Designing a minibinder against a Rufibacter CAP domain-containing protein

The target, a CAP domain-containing protein from Rufibacter: MPKLRYQYSKFILLLLMVIGCTPSYSQKFESDTYSKEELIKLNQTYIKVLREHRSKAAGMEVVVKFDTATMYTAHAFAYKLKAEGRIGHPPSNIINKYGVAEICQGLSADALKYYRDRNYEALARYVYMVFSFSPGHAKIQRSSKYLYIGVGCNNHAFVARLRDSPMPKELAESEKQKLSMHNF

The starting binder, 68 residues long: MTSKELFDEIDEYFDLYYAAIDAREASGDNSGKLTPEEKALLAKIIDLTRQLRKKDFGIDSDEGIFAV

Here is the predicted structure of the unmutated complex.
Amino acid sequence: MPKLRYQYSKFILLLLMVIGCTPSYSQKFESDTYSKEELIKLNQTYIKVLREHRSKAAGMEVVVKFDTATMYTAHAFAYKLKAEGRIGHPPSNIINKYGVAEICQGLSADALKYYRDRNYEALARYVYMVFSFSPGHAKIQRSSKYLYIGVGCNNHAFVARLRDSPMPKELAESEKQKLSMHNF
Amino acid sequence: MTSKELFDEIDEYFDLYYAAIDAREASGDNSGKLTPEEKALLAKIIDLTRQLRKKDFGIDSDEGIFAV
């Protein structure tokens, strides 16, 4: 990936620096939090966007599926990123434990407005577009390898985790429990 | 253009952009240096993104597009 990063990473970094940043977390109150049902609607919408792009590339309708267990693990991690005030990935042993590919981004002011408005279509398409500026993220989104998708999202981060098979429920049980105890 | 049409157009240009990059890399050029064609495609993508921001948010600047 070093060669891919020279020109694309430089351009993406320049975009971030030139655009200037309105902090995307200016409103962090409870009305700014998705319920489980709202998060599921976002998952279904983002998966539809992935399916559309992959189907176009394949010239036929392809399978892309929602995986609730994967969603729990992604959403718990979005909560962790918010609490820590950062964007990033967990250590590789955690990625390996869940057997996922992972892409994540911070919500810009634009994306946060779609999030707050519960405009799932615009939010999903906007985050897909933002990932597309990064070649590594674009490859993961376009890959036919990852049929099973789970998204975590709060007013801080959008986290997508992707697998080639359903996640065993027991792997996500701790995260499911935490989310139930912490107002999802 | 509607917001959906802008998203669709951005998606089309990203497809062209990555197709060009993939072809260049397949021919043995892994320098990461964008060709004039690739730069033009990316410039169009950025222009469409600005149009989307103006339409949906009334913003004429690039301020606030990406998270801090």

The site is mostly helical, with a hydrophobic patch at the target's Y126, M129 and F133 and charged residues including K56, D110, R125 and R142. The binder meets it with two helices and a C-terminal tail. All structures and outcomes here are computed from predictions of the interface, not measured. Each variant is compared with the parent, the best design so far.

1. What follows from F to L at position 7, T to V at 49 and I to M at 65? Predicted binding stays about level. In the first helix, L7 gives up the target's Y126 but hydrogen-bonds through its backbone to R125. In the second, V49 touches the target's F133 as well as M129. The binder shifts, and gains may offset losses. The parent stays.

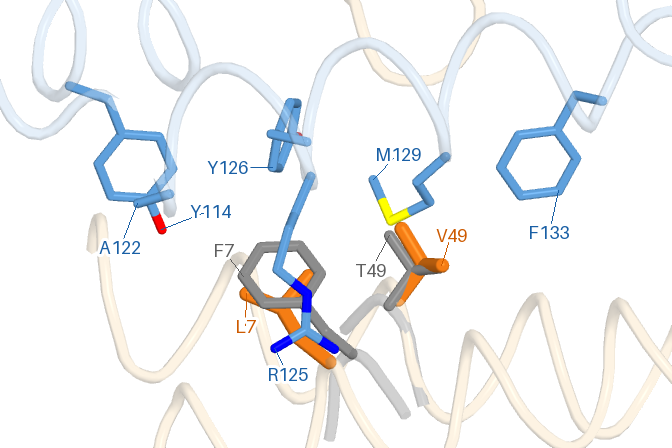
F to L at 7 and T to V at 49 near the target's R125, Y126, M129 and F133, with old side chains gray, new ones orange and target residues blue. The close-ups each come from a single predicted structure, whose polar contacts are dashed; the text goes by what most predictions agree on, which may be fewer bonds.

2. How does the binder fare with E to I at position 12, S to N at 31 and F to L at 57? The modelled interaction hardly changes. I12 cannot keep the salt bridge to the target's K56, and L57 retains the target's D110 and K113 but loses Y114. That bridge seems dispensable, though the variant is not kept.

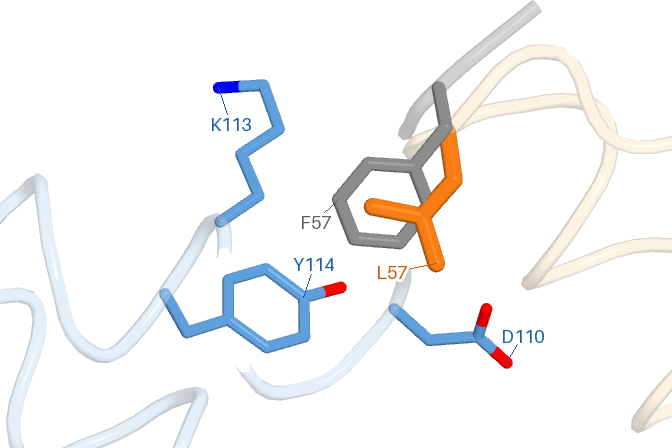
F to L at 57 beside the target's D110, K113 and Y114.

3. What about S to K at position 31 and A to K at 67, both in loops? The pair is computed to be neutral. K31 finds no stable partner, while K67 rests against the target's G106 and L107. The added contact brings no net benefit, and the parent stands.

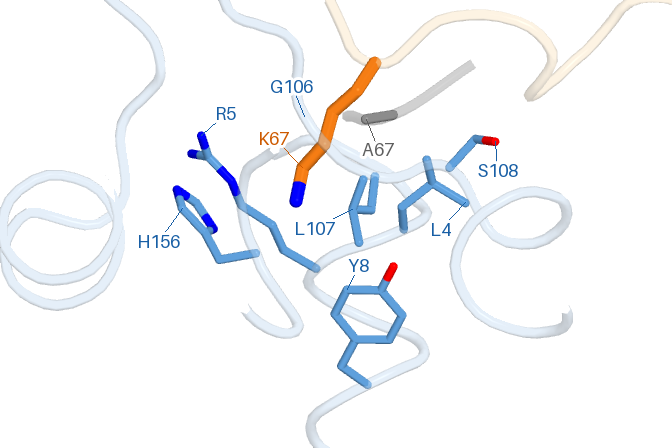
A to K at 67 near the target's G106, L107 and S108.

4. What does Y to T at position 18 do? It is predicted to impair binding severely, leaving no reliable placement for the binder. From the first helix, Y18 hydrogen-bonds to the backbone of the target's S132 and lies against P135, A138 and R142. Threonine also has a hydroxyl, but is probably too short to do the same work.

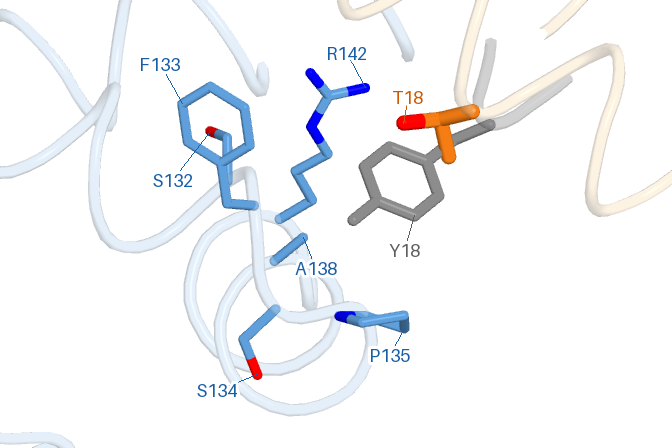
Y to T at 18 with the target's S132, P135, A138 and R142.

5. And Y to E at position 18, with N to M at 30? This variant is far inferior by the score, and its docking is uncertain. Glutamate could in principle pair with the target's R142, but offers no ring for packing. Since the binder's N30 has no lasting contact, the lost tyrosine is the likelier cause.

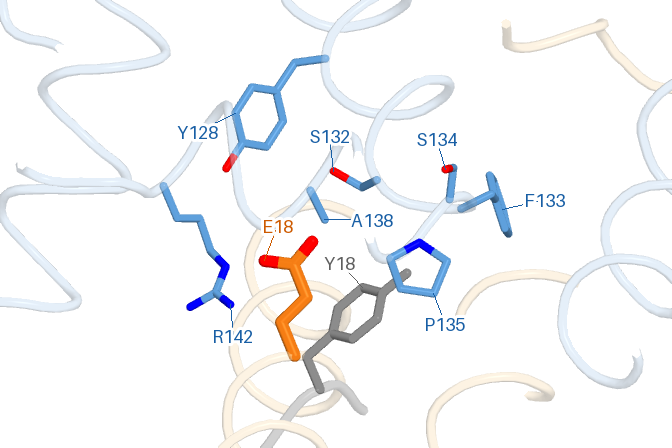
Y to E at 18 with the target's S132, P135 and R142.

6. What comes of F to Y at position 14, Y to W at 17 and I to L at 21? The modelled interaction gets much weaker, with no dependable binding arrangement. Of these first-helix residues, only F14 steadily touches the target, at S132 and F133. An added hydroxyl may fit poorly there, but the three substitutions cannot be separated.

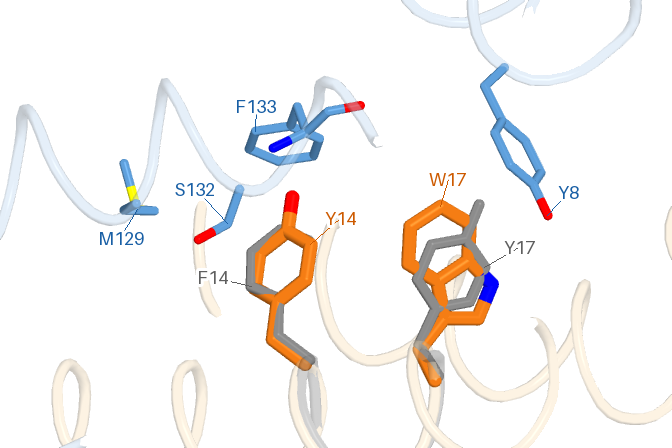
F to Y at 14 and Y to W at 17, laid onto the parent's pose, near the target's M129, S132 and F133.

7. How does Y to V at position 18 compare? It is computed to be highly unfavorable, and the binder cannot be placed with confidence. Valine is hydrophobic, but short and unable to form a side-chain hydrogen bond to the target's S132. Hydrophobicity alone appears insufficient.

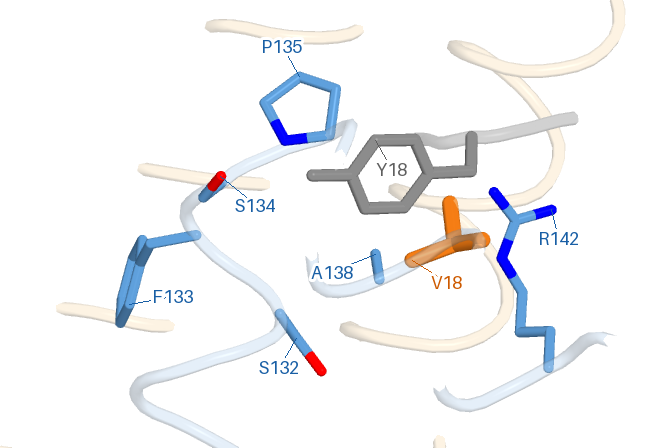
Y to V at 18 among the target's S132, P135 and A138.

8. What happens with F to Y at position 7, Y to M at 18 and A to I at 67? Predicted binding falls sharply, and no trustworthy pose emerges. Methionine is longer than valine but still lacks tyrosine's ring and hydroxyl. That could suffice as an explanation, so little is learned about positions 7 and 67.

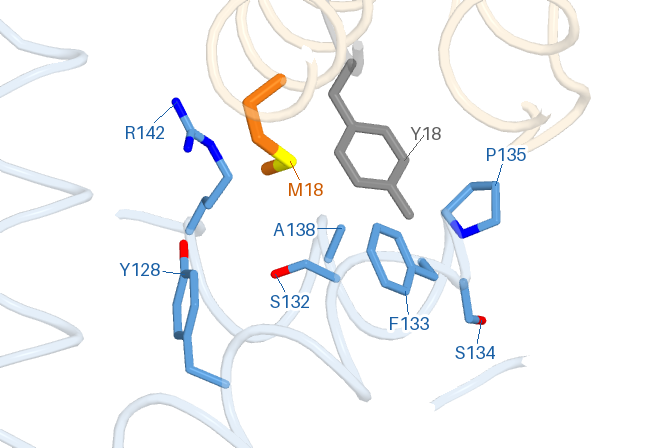
Y to M at 18 with the target's S132, P135, A138 and R142.

9. Where does Y to K at position 18 lead? The modelled interaction again becomes far weaker, with the docking unresolved. Lysine can donate hydrogen bonds, but would bring positive charge near the target's R142. Across all the replacements tried, the shared loss is a rigid ring that both packs and positions a hydroxyl.

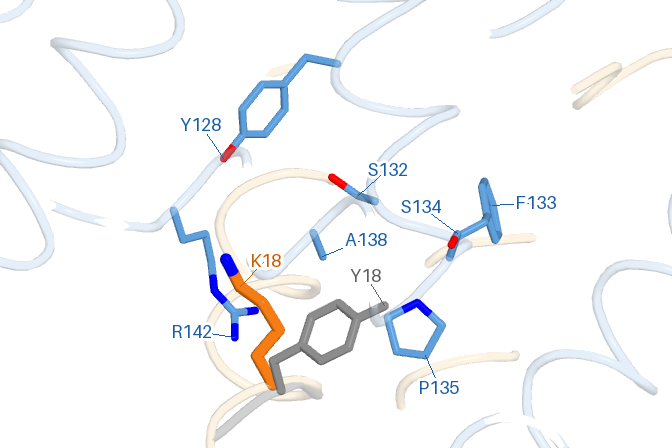
Y to K at 18, laid onto the parent's pose, near the target's S132, P135 and R142.

10. What is the effect of Y to I at position 17 and K to L at 33? The pair is predicted to impair binding. Neither original residue holds the target steadily, and the loop residue L33 only grazes the target's K10. The binder shifts, but the contacts do not explain the decline. The parent is retained.

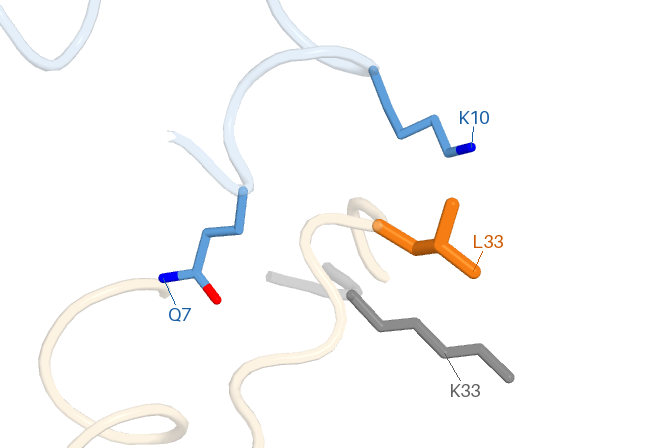
K to L at 33 near the target's Q7 and K10.

11. What if the only substitution is F to R at position 14? The result is far inferior by the score, with no credible pose. F14 sits against the target's S132 and F133, a surface that probably suits a nonpolar ring better than a charged group. Here the loss belongs to position 14 alone.

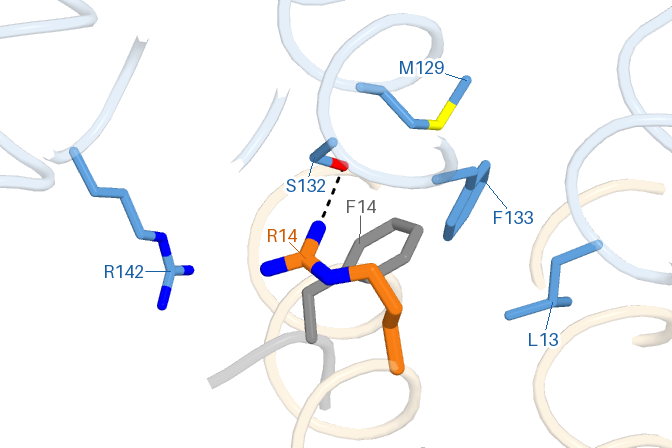
F to R at 14 beside the target's M129, S132 and F133.

12. How do E to P at position 12, R to L at 53 and A to I at 67 play out? They are computed to be strongly unfavorable, and the binder's placement becomes doubtful. Salt bridges to the target's K56 and D110 are both removed, and proline may disrupt the first helix. Since variant 2 tolerates losing the K56 bridge, the proline and the missing arginine are the main suspects.

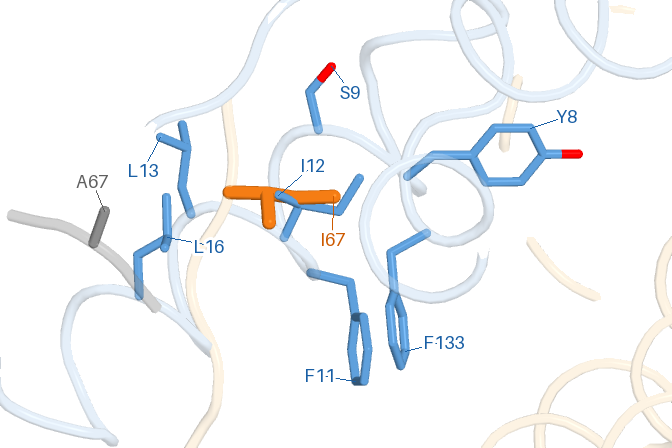
A to I at 67, laid onto the parent's pose, with the target's Y8, I12, L16 and F133.

13. What results from R to F at position 24, I to V at 46 and I to M at 65? The modelled interaction gets weaker. F24 finds no partner, V46 still only brushes the target's F133, and M65 loses the packing against the target's I19. As the binder shifts, its D22 trades a salt bridge with the target's R142 for a hydrogen bond to Y6. No single substitution can be blamed.

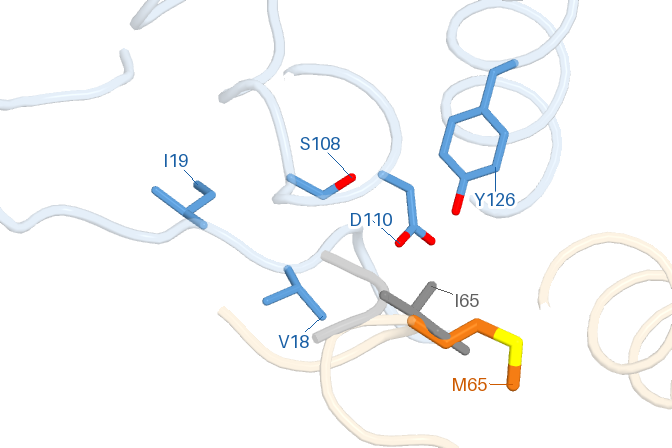
I to M at 65 near the target's V18, I19 and Y126.

14. What about T to V at position 49 with V to I at 68? These are predicted to improve binding. Valine keeps threonine's shape and its contact with the target's M129 but has no hydroxyl, which plausibly suits that nonpolar neighbor. At the tail's tip, I68 reaches the target's S108, whereas V68 has no steady contact. The pose shifts, either substitution could be responsible, and both pass into the new parent.

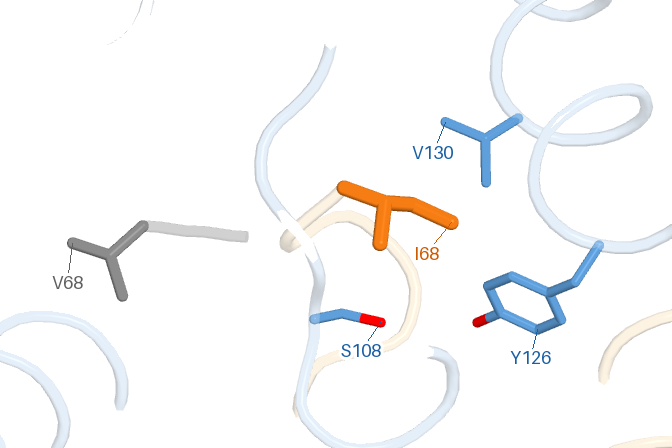
V to I at 68, with the old binder laid onto the new pose, near the target's S108, Y126 and V130.

15. How does this parent respond to R to Y at position 53, F to M at 57 and E to Q at 63? Predicted binding drops steeply. Y53 touches the target's D110 but cannot form a salt bridge, and M57 loses the target's Y114. The shifted first helix gains bridges to the target's R125 and R142, without making up the loss. As in variant 12, removing R53 may be costly.

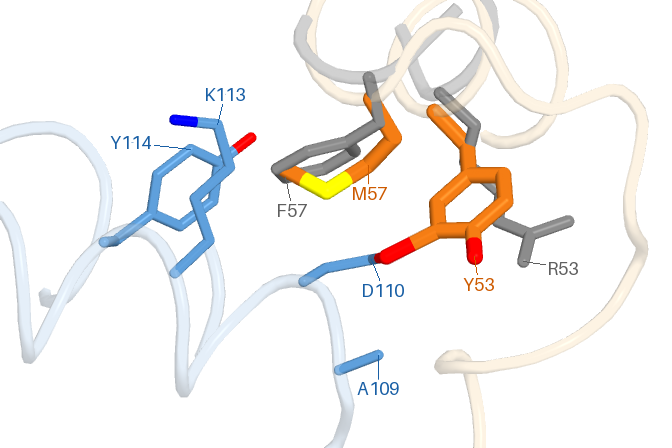
R to Y at 53 and F to M at 57 beside the target's D110, K113 and Y114.

16. What does A to K at position 67 do by itself? The modelled interaction is essentially unchanged. K67 settles against the target's G106 and forms a backbone-to-backbone hydrogen bond with it, which makes no direct use of lysine's charge. The substitution is not adopted.

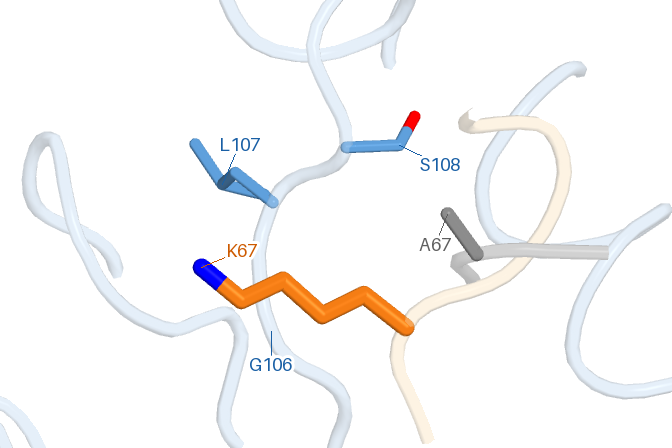
A to K at 67, with the old binder laid onto the new pose, beside the target's G106, L107 and S108.

17. And F to L at position 57 on its own? It is superior by the score. At the end of the second helix, leucine touches the same target residues as phenylalanine: D110, K113 and Y114. Unlike in variant 2, Y114 is retained, but unchanged partners do not explain a gain. L57 joins the parent.

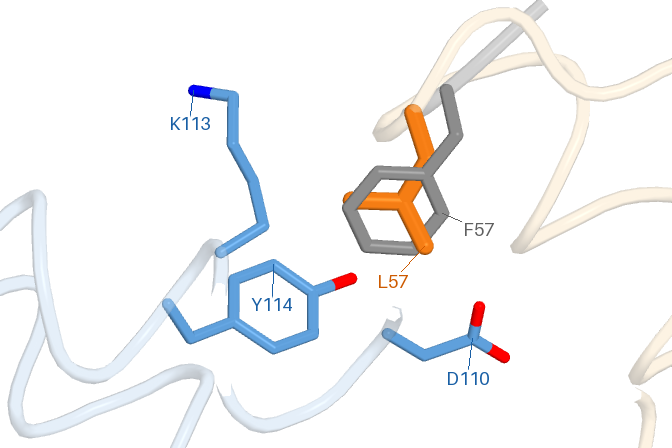
F to L at 57 against the target's D110, K113 and Y114.

18. What follows from L to F at position 57, I to M at 65 and A to K at 67? The modelled interaction gets stronger. F57 keeps the same partners, M65 grazes the target's D110, and K67 makes a backbone-to-backbone hydrogen bond with the target's A109. The binder's I46 and F66 also gain packing against the target's F133 and V130, respectively. A better-seated tail may be the reason, though no one substitution earns the credit. All three are kept.

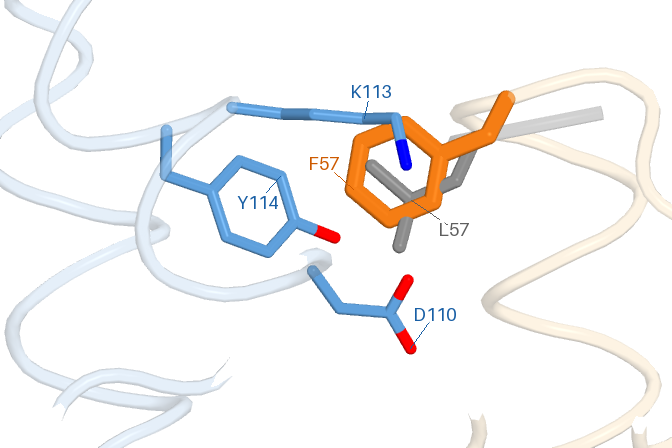
L to F at 57 against the target's D110, K113 and Y114.

Variant 18 is the best overall, with a confidently modelled interface and predicted binding far better than the start. It carries V49, M65, K67 and I68, with F57 restored.

Its sequence: MTSKELFDEIDEYFDLYYAAIDAREASGDNSGKLTPEEKALLAKIIDLVRQLRKKDFGIDSDEGMFKI

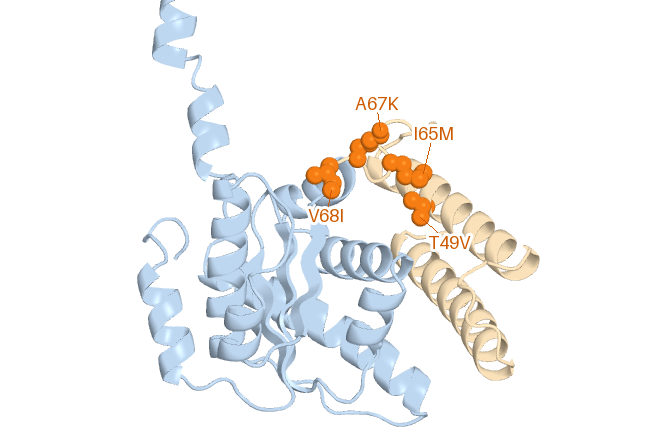
The final complex, with the target pale blue, the binder pale orange and side chains that differ from the start as orange spheres.

The predictions favor a binder with two aromatic anchors: tyrosine at 18, hydrogen-bonded to the backbone of the target's S132, and phenylalanine at 14, against the target's F133. Around them, the binder's nonpolar F7, I10, L42, I45, I46, V49 and F66 cover the target's Y126, M129, V130 and F133. At the edges, the favored design pairs its D11 with the target's H53, D15 with K56, R53 with D110 and D56 with Y114, although these pairs are not tested singly.

Position 57 accepts leucine or phenylalanine depending on context, and the favored tail lies along the target's G106 to A109. The predictions argue against nonaromatic residues at 18 and arginine at 14. Less certainly, they warn against proline in the first helix, removing R53, and counting on extra salt bridges to compensate for contacts lost elsewhere.